# Mutating a nanobody against a cupin barrel protein

Our target was a protein from Rhodospirillales containing a cupin 2 conserved barrel domain, and the sequence we used may represent just one domain of it. The site lay mostly on beta strands and partly on adjoining loops, offering a mixture of charged side chains and hydrophobic surface.

The target sequence: MSVQAYHQSLETKGYDAPVEKTWTPHRLNDTHTHDVDLYLYILDGEMTVSGPGYSTVCRPGDTIEVPGSQDHVEQVGDQGVRFLVATRPAGA

The starting binder, a nanobody of 117 residues: QVQLVESGGGLVQSGDSLRLSCTASGRISGGYDLGWYRQAPGKRRELVADILIGGSIYYADSVKGRFTISRDNTKDTVYLQMNSLKPEDTAVYYCNAEYPRKWLFYWGKGTQVTVSS

Modelled complex:
């Protein structure tokens, strides 16, 4: 997906304006939840997002939505990760 | 709602040490992942180190072994001990706080570190 398509989809999906984040190589955000739904777009590097019954490797151009209150793990790859993240109220 | 103020930057020589501090004006203990980023002129802001709520610590490869991140939750303060400084460490250093439950991020205004050869 292009970054322009990601931005265009935010309003349709009800997400707020995204912010850009970078995380360190090998960072592990062990099993946790959020009070919000997340919509990520990978700009650079790699991150694996895992939850009940899935494990997805996200590379540049990939997107992933993570529902609020769902247990998940984020594992950053060896080169770190730079990404956009937008949120919306959980259960939307 | 959370304001972060960095201190401890300055002009030093190659091989010197500096210790940066970042103090929150609001309460951050127990709820925030904390980190340091840096930005050199003409470059993208890059991460330096993270210290997570649970105590896990991560470094960029370029600083591993030279820099140490730590936190004192009783003072709402995060530190960056920078040893064996090199000219390529010259940058504005920014404190970052992440609130994972709400997915919120806060940034300080930055402190300049300049390392001369």
């Amino acid at each position: 997906m292009s970054v322009q398509a990601y931005h265009q989809s935010l309003e349709t999906k009800g997400y707020d304006a995204p912010v850009e984040k970078t995380w360190t190589p090998h960072r592990l955000n062990d099993t946790h939840t959020h009070d919000v739904d997340l919509y990520l777009y990978i700009l650079d590097g790699e991150m694996t997002v895992s939850g009940p019954g899935y494990s997805t490797v996200c590379r540049p151009g990939d997107t992933i939505e993570v529902p609020g209150s769902q247990d998940h793990v984020e594992q950053v790859g060896d080169q770190g990760v730079r990404f956009l993240v937008a949120t919306r109220p959980a259960g939307a | 709602q959370v304001q972060l103020v960095e201190s401890g930057g300055g002009l030093v020589q190659s091989g010197d040490s500096l210790r940066l501090s970042c103090t929150a004006s609001g309460r951050i203990s127990g709820g925030y992942d904390l980190g340091w980023y840096r930005q050199a002129p003409g470059k993208r802001r890059e991460l330096v180190a993270d210290i997570l709520i649970g105590g896990s610590i991560y470094y960029a490869d370029s600083v591993k072994g030279r820099f140490t991140i730590s936190r004192d939750n009783t003072k709402d303060t995060v530190y960056l001990q920078m040893n064996s400084l090199k000219p390529e460490d010259t940058a504005v250093y920014y404190c970052n706080a992440e609130y994972p439950r709400k997915w919120l991020f806060y940034w300080g205004k930055g402190t300049q570190v300049t390392v001369s050869s």

Numbering runs sequentially along each chain and follows no antibody scheme. Every structure and binding outcome here was predicted by computer, and none was measured.

In the starting model, the binder's Asp33, Asp50 and Glu98 gathered around the target's Arg27, while its CDR3 loop reached across to the target's Lys21, Asp35 and a hydrophobic patch around Val85. A script chose the mutations, and each design was made from, and compared with, the best one so far, which I'll call the baseline.

## Asp50Ser and Glu98Leu

Following Asp50Ser and Glu98Leu, the nanobody was predicted to bind far more weakly. Asp50, in CDR2, had made a hydrogen bond to the target's Thr24 and a salt bridge with Arg27. Glu98, in CDR3, had paired with the target's Lys21 and Arg27 and hydrogen-bonded to Trp23. The mutant had no reliable pose, so we could not read its contacts, but removing negative charge beside these basic residues was a plausible cause.

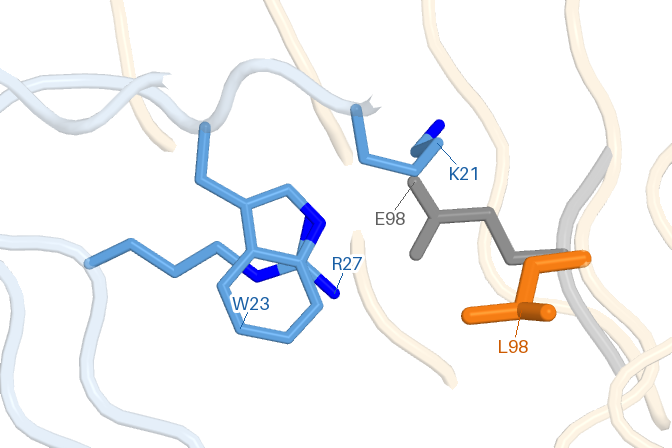
Glu98Leu laid onto the earlier pose near Lys21, Trp23 and Arg27, with the old side chain gray, the new one orange and target residues blue. These views use one predicted model apiece and draw its polar contacts as dashes; the text follows the consensus of the predictions, so the two can differ.

## Asp33Asn and Glu98Arg

Consider Asp33Asn with Glu98Arg. Relative to the baseline, predicted affinity fell sharply. Asp33, in CDR1, had formed a salt bridge with the target's Arg27, which neutral asparagine cannot do. Arginine at 98 would also bring positive charge toward the target's Lys21 and Arg27. No convincing pose emerged, and we could not divide the blame between the mutations.

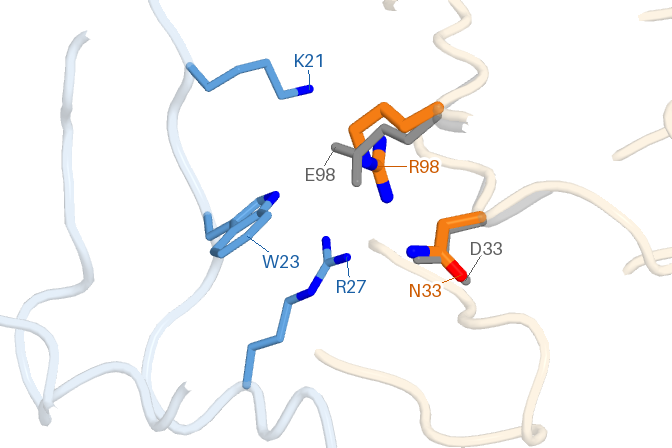
Glu98Arg and Asp33Asn laid onto the earlier pose, with the target's Lys21, Trp23 and Arg27.

## Tyr58Asp

Tyr58Asp produced much looser predicted binding. This CDR2 tyrosine had rested against the target's Thr24, His26 and Arg27 and hydrogen-bonded to the backbone of Leu28. The mutant could not be placed with confidence. An acid near Arg27 might sound attractive, but aspartate probably lacked the ring's surface and reach.

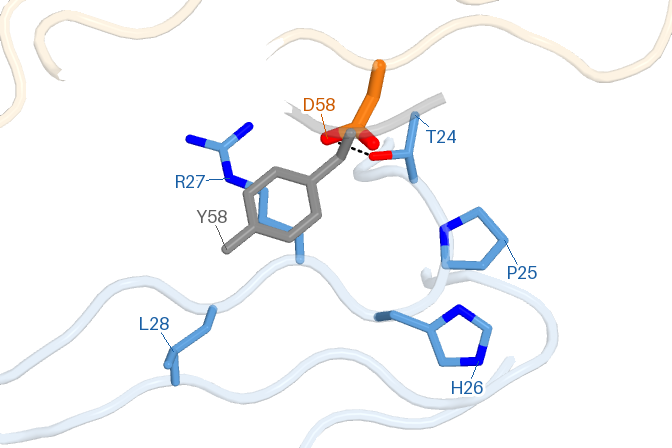
Tyr58Asp beside the target's stretch from Thr24 to Leu28.

## Tyr58Gln

Against the baseline, Tyr58Gln was predicted to make a far poorer binder, again with an uncertain pose. Glutamine is longer than aspartate and can donate a hydrogen bond, yet that was apparently no substitute for a flat ring carrying a hydroxyl.

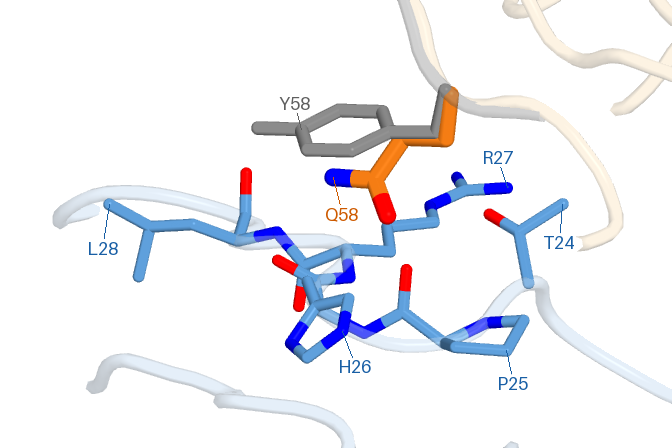
Tyr58Gln laid onto the earlier pose, along the target's Thr24 to Leu28.

## Asp50Gln and Glu98Met

After Asp50Gln and Glu98Met, modelled binding was weaker, and the complex had no dependable arrangement. Glutamine can still hydrogen-bond, and methionine could in principle lie along the target's Lys21 as glutamate had. Neither can form a salt bridge, which again suggested that charge mattered here.

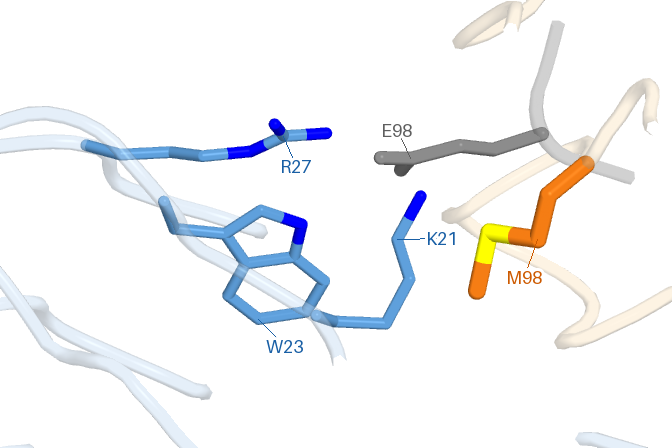
Glu98Met with the target's Lys21, Trp23 and Arg27.

## Asp50Asn

Now take Asp50Asn alone. It lowered the predicted affinity greatly and left the pose unresolved. Asparagine is nearly the same size and shape as aspartate, so this was an informative comparison. The likeliest reading was that position 50 needed its carboxylate, to pair with the target's Arg27 and accept a hydrogen bond from Thr24.

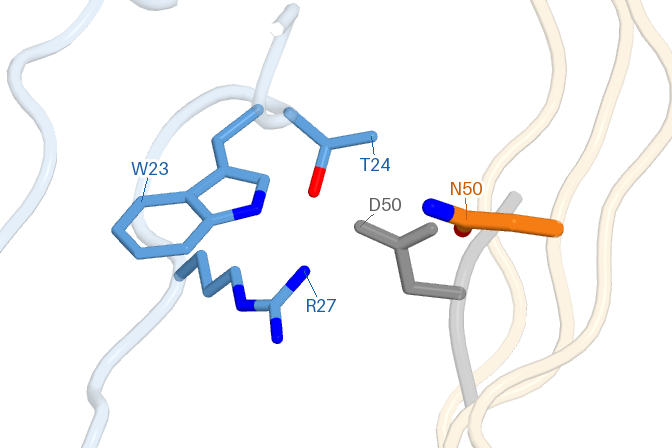
Asp50Asn near the target's Trp23, Thr24 and Arg27.

## Tyr58Trp and Arg101Lys

Together, Tyr58Trp and Arg101Lys gave much looser computed binding, with no trustworthy pose. Tryptophan is aromatic, but it is bulkier than tyrosine and lacks the hydroxyl. Arg101, in CDR3, had lain against the target's Asp35, making a salt bridge and a backbone-to-backbone hydrogen bond. Lysine preserved that charge, so I suspected the tryptophan, though this design did not separate them.

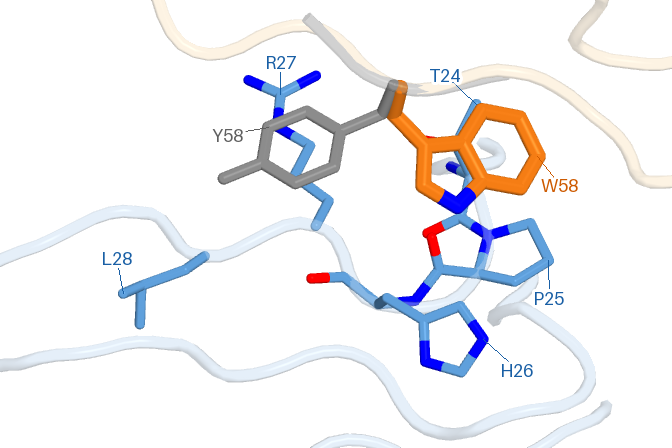
Tyr58Trp laid onto the earlier pose, beside the target's Thr24 to Leu28.

## Asp33Glu

Asp33Glu was predicted to leave the nanobody a poorer binder than the baseline. The charge stayed and the side chain grew by one carbon, yet no firm pose was found. Perhaps the salt bridge to the target's Arg27 depended on the shorter reach of aspartate.

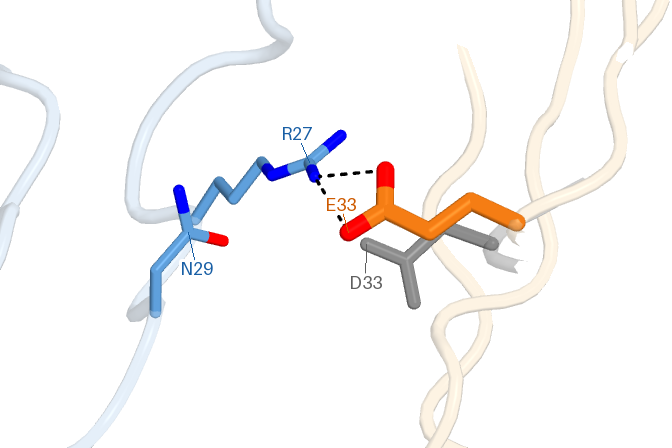
Asp33Glu with the target's Arg27 and Asn29.

## Asp33Gly and Asn96Val

With Asp33Gly and Asn96Val, the nanobody was expected to bind far more weakly. Glycine removed the acid facing the target's Arg27, and valine removed the CDR3 amide that had hydrogen-bonded to Lys21. Either loss could have mattered, and the pose was too uncertain to tell us more.

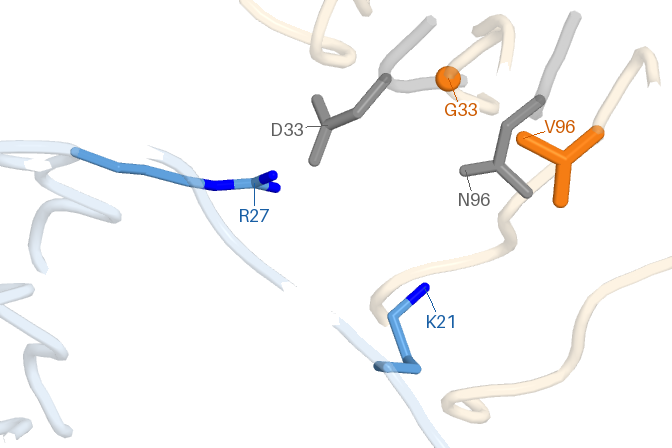
Asn96Val and Asp33Gly with the target's Lys21 and Arg27.

## Arg101Lys and Phe105Ile

Consider Arg101Lys with Phe105Ile. Predicted affinity rose, and this design replaced the starting sequence as the baseline. Lys101 kept the packing, salt bridge and backbone hydrogen bond that arginine had made with the target's Asp35. Further along CDR3, Phe105 had covered the target's Val19, Lys21 and Val85, whereas isoleucine touched only Lys21. These contacts did not explain the gain, and neither mutation could claim it alone.

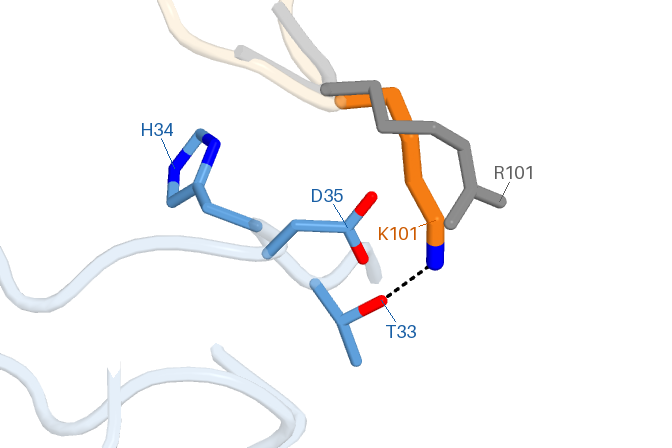
Arg101Lys beside the target's Thr33, His34 and Asp35.

## Ile57Thr

Ile57Thr produced tighter predicted binding and was carried forward. Neither side chain at this CDR2 position made a lasting contact with the target, although the binder's Asp50 now packed against the target's Thr24. Threonine keeps isoleucine's branching while being smaller and more polar. Its effect may have been indirect, through the way CDR2 sat.

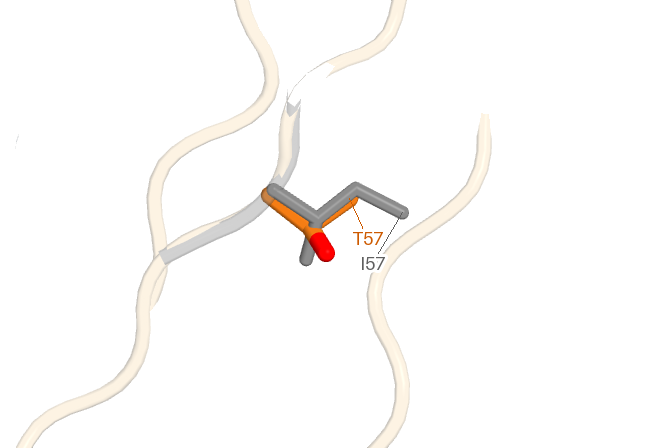
Ile57Thr, with no target residue close enough to be drawn.

## Tyr99Asp and Ile105Phe

Against that baseline, Tyr99Asp with Ile105Phe was predicted to make a better binder, and both were kept. Position 99, in CDR3, had no steady contact before or after. The restored phenylalanine again spanned the target's Val19, Lys21 and Val85, and the binder's framework Trp107 came to rest on Lys21.

Meanwhile the binder's Lys101 lost its salt bridge to Asp35, and Trp103 lost contact with the target's Thr87. Broader hydrophobic packing may have outweighed those losses, but Asp99 could also have contributed.

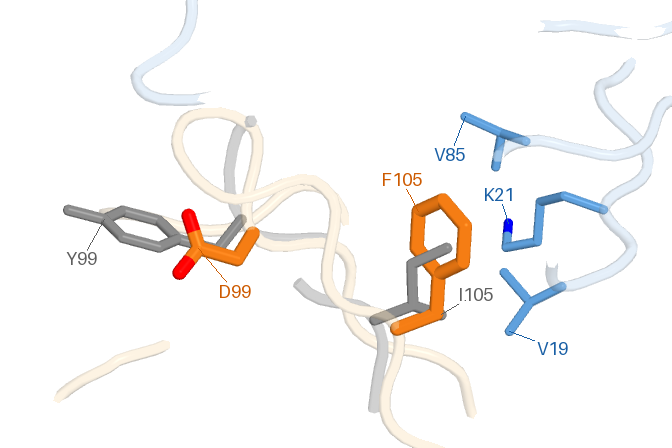
Ile105Phe and Tyr99Asp with the target's Val19, Lys21 and Val85.

## Glu98Asp

Following Glu98Asp, binding was predicted to weaken. Glutamate had packed against the target's Lys21 and Trp23, hydrogen-bonded to Trp23 and formed salt bridges with Lys21 and Arg27. Aspartate retained only the salt bridge to Lys21. It seemed that position 98 needed length as well as charge to span these residues.

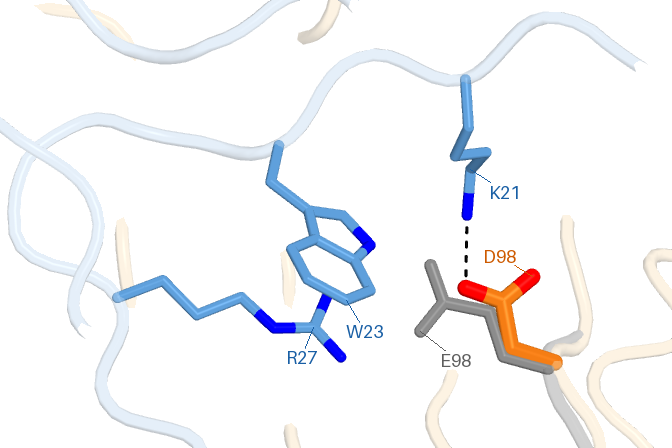
Glu98Asp with the target's Lys21, Trp23 and Arg27.

## Phe105Leu

Next came Phe105Leu, which lowered the computed affinity. Like isoleucine before it, leucine reached the target's Lys21 but missed Val19 and Val85. Elsewhere, the binder's Asp50 gained packing on Arg27, its Pro100 backbone hydrogen-bonded to His34, and its Trp103 regained Thr87, evidently without making up the difference. Isoleucine had appeared in an improved design, so the ring was probably helpful without being essential.

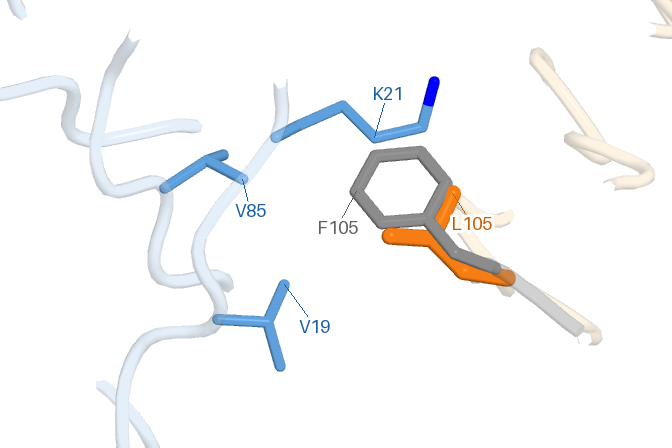
Phe105Leu with the target's Val19, Lys21 and Val85.

## Tyr58Arg

Tyr58Arg gave far looser modelled binding than the baseline, and no credible pose. It gave up the ring that had lain along the target's Thr24, His26 and Arg27, and would put positive charge near that arginine. Since acidic, neutral and basic replacements had all fared badly, losing tyrosine's particular fit was the simplest explanation.

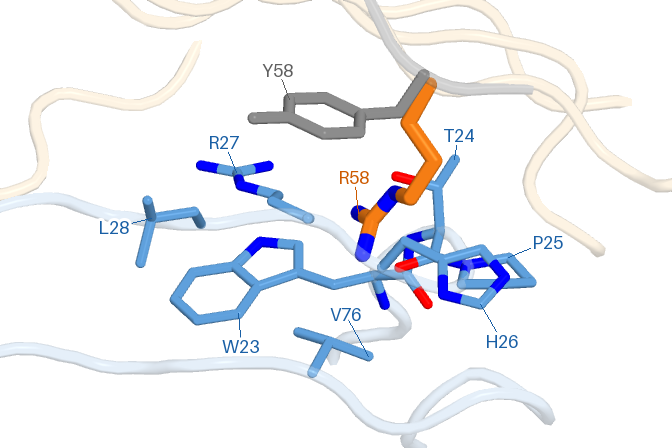
Tyr58Arg laid onto the earlier pose, with the target's Trp23 to Leu28 and Val76.

## Leu52Ile and Tyr59His

Leu52Ile with Tyr59His, both in CDR2, was predicted to leave a much poorer binder, whose position on the target was uncertain. Leu52 had leaned on the target's Arg27, while Tyr59 had only grazed Thr24 and Pro25. Isoleucine's branching might have spoiled the packing, or histidine might have unsettled CDR2. We could not tell which.

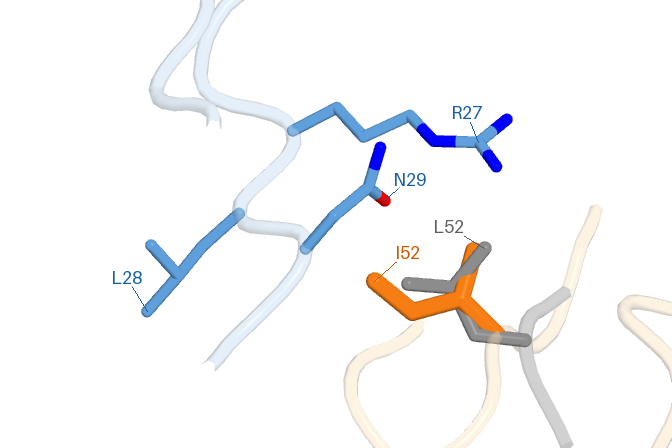
Leu52Ile near the target's Arg27, Leu28 and Asn29.

## The resulting design and what the target wants

The best design was the baseline reached with Tyr99Asp and Ile105Phe. It differed from the start by Ile57Thr, Tyr99Asp and Arg101Lys, had a confidently modelled interface, and was predicted to bind far better.

Its sequence: QVQLVESGGGLVQSGDSLRLSCTASGRISGGYDLGWYRQAPGKRRELVADILIGGSTYYADSVKGRFTISRDNTKDTVYLQMNSLKPEDTAVYYCNAEDPKKWLFYWGKGTQVTVSS

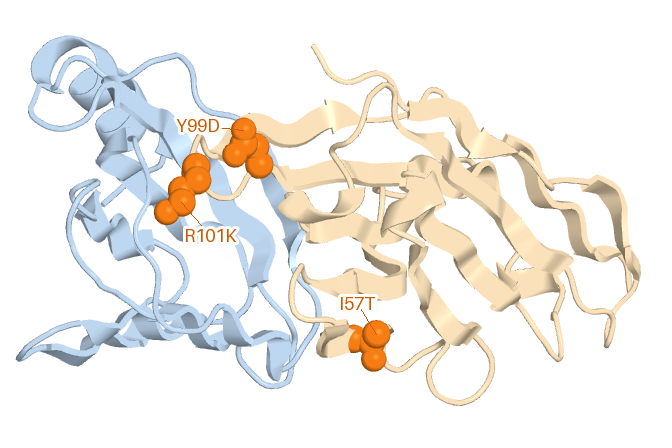
The final complex, with the target pale blue, the binder pale orange and side chains that differ from the start as orange spheres.

So what did the predictions favor? Above all, they favored acids of the right length facing the target's Arg27 and Lys21: aspartate at binder positions 33 and 50, and glutamate at 98. They favored tyrosine at 58, along the target's Thr24 to Leu28, and phenylalanine over leucine at 105, covering Val19 and Val85.

The best model also kept the binder's Lys101 and Lys102 beside the target's Asp35, Leu52 on Arg27, and Asn96 hydrogen-bonded to Lys21. Its Trp103 lay against the target's Trp23, Leu38, Phe83 and Val85, while framework Tyr37 and Leu47 rested on Thr22. None of these was tested by a mutation of its own.

The predictions argued against neutralizing or resizing the acids at 33, 50 and 98, and against replacing Tyr58. They favored keeping that core intact and exploring its margins, where the retained mutations lay.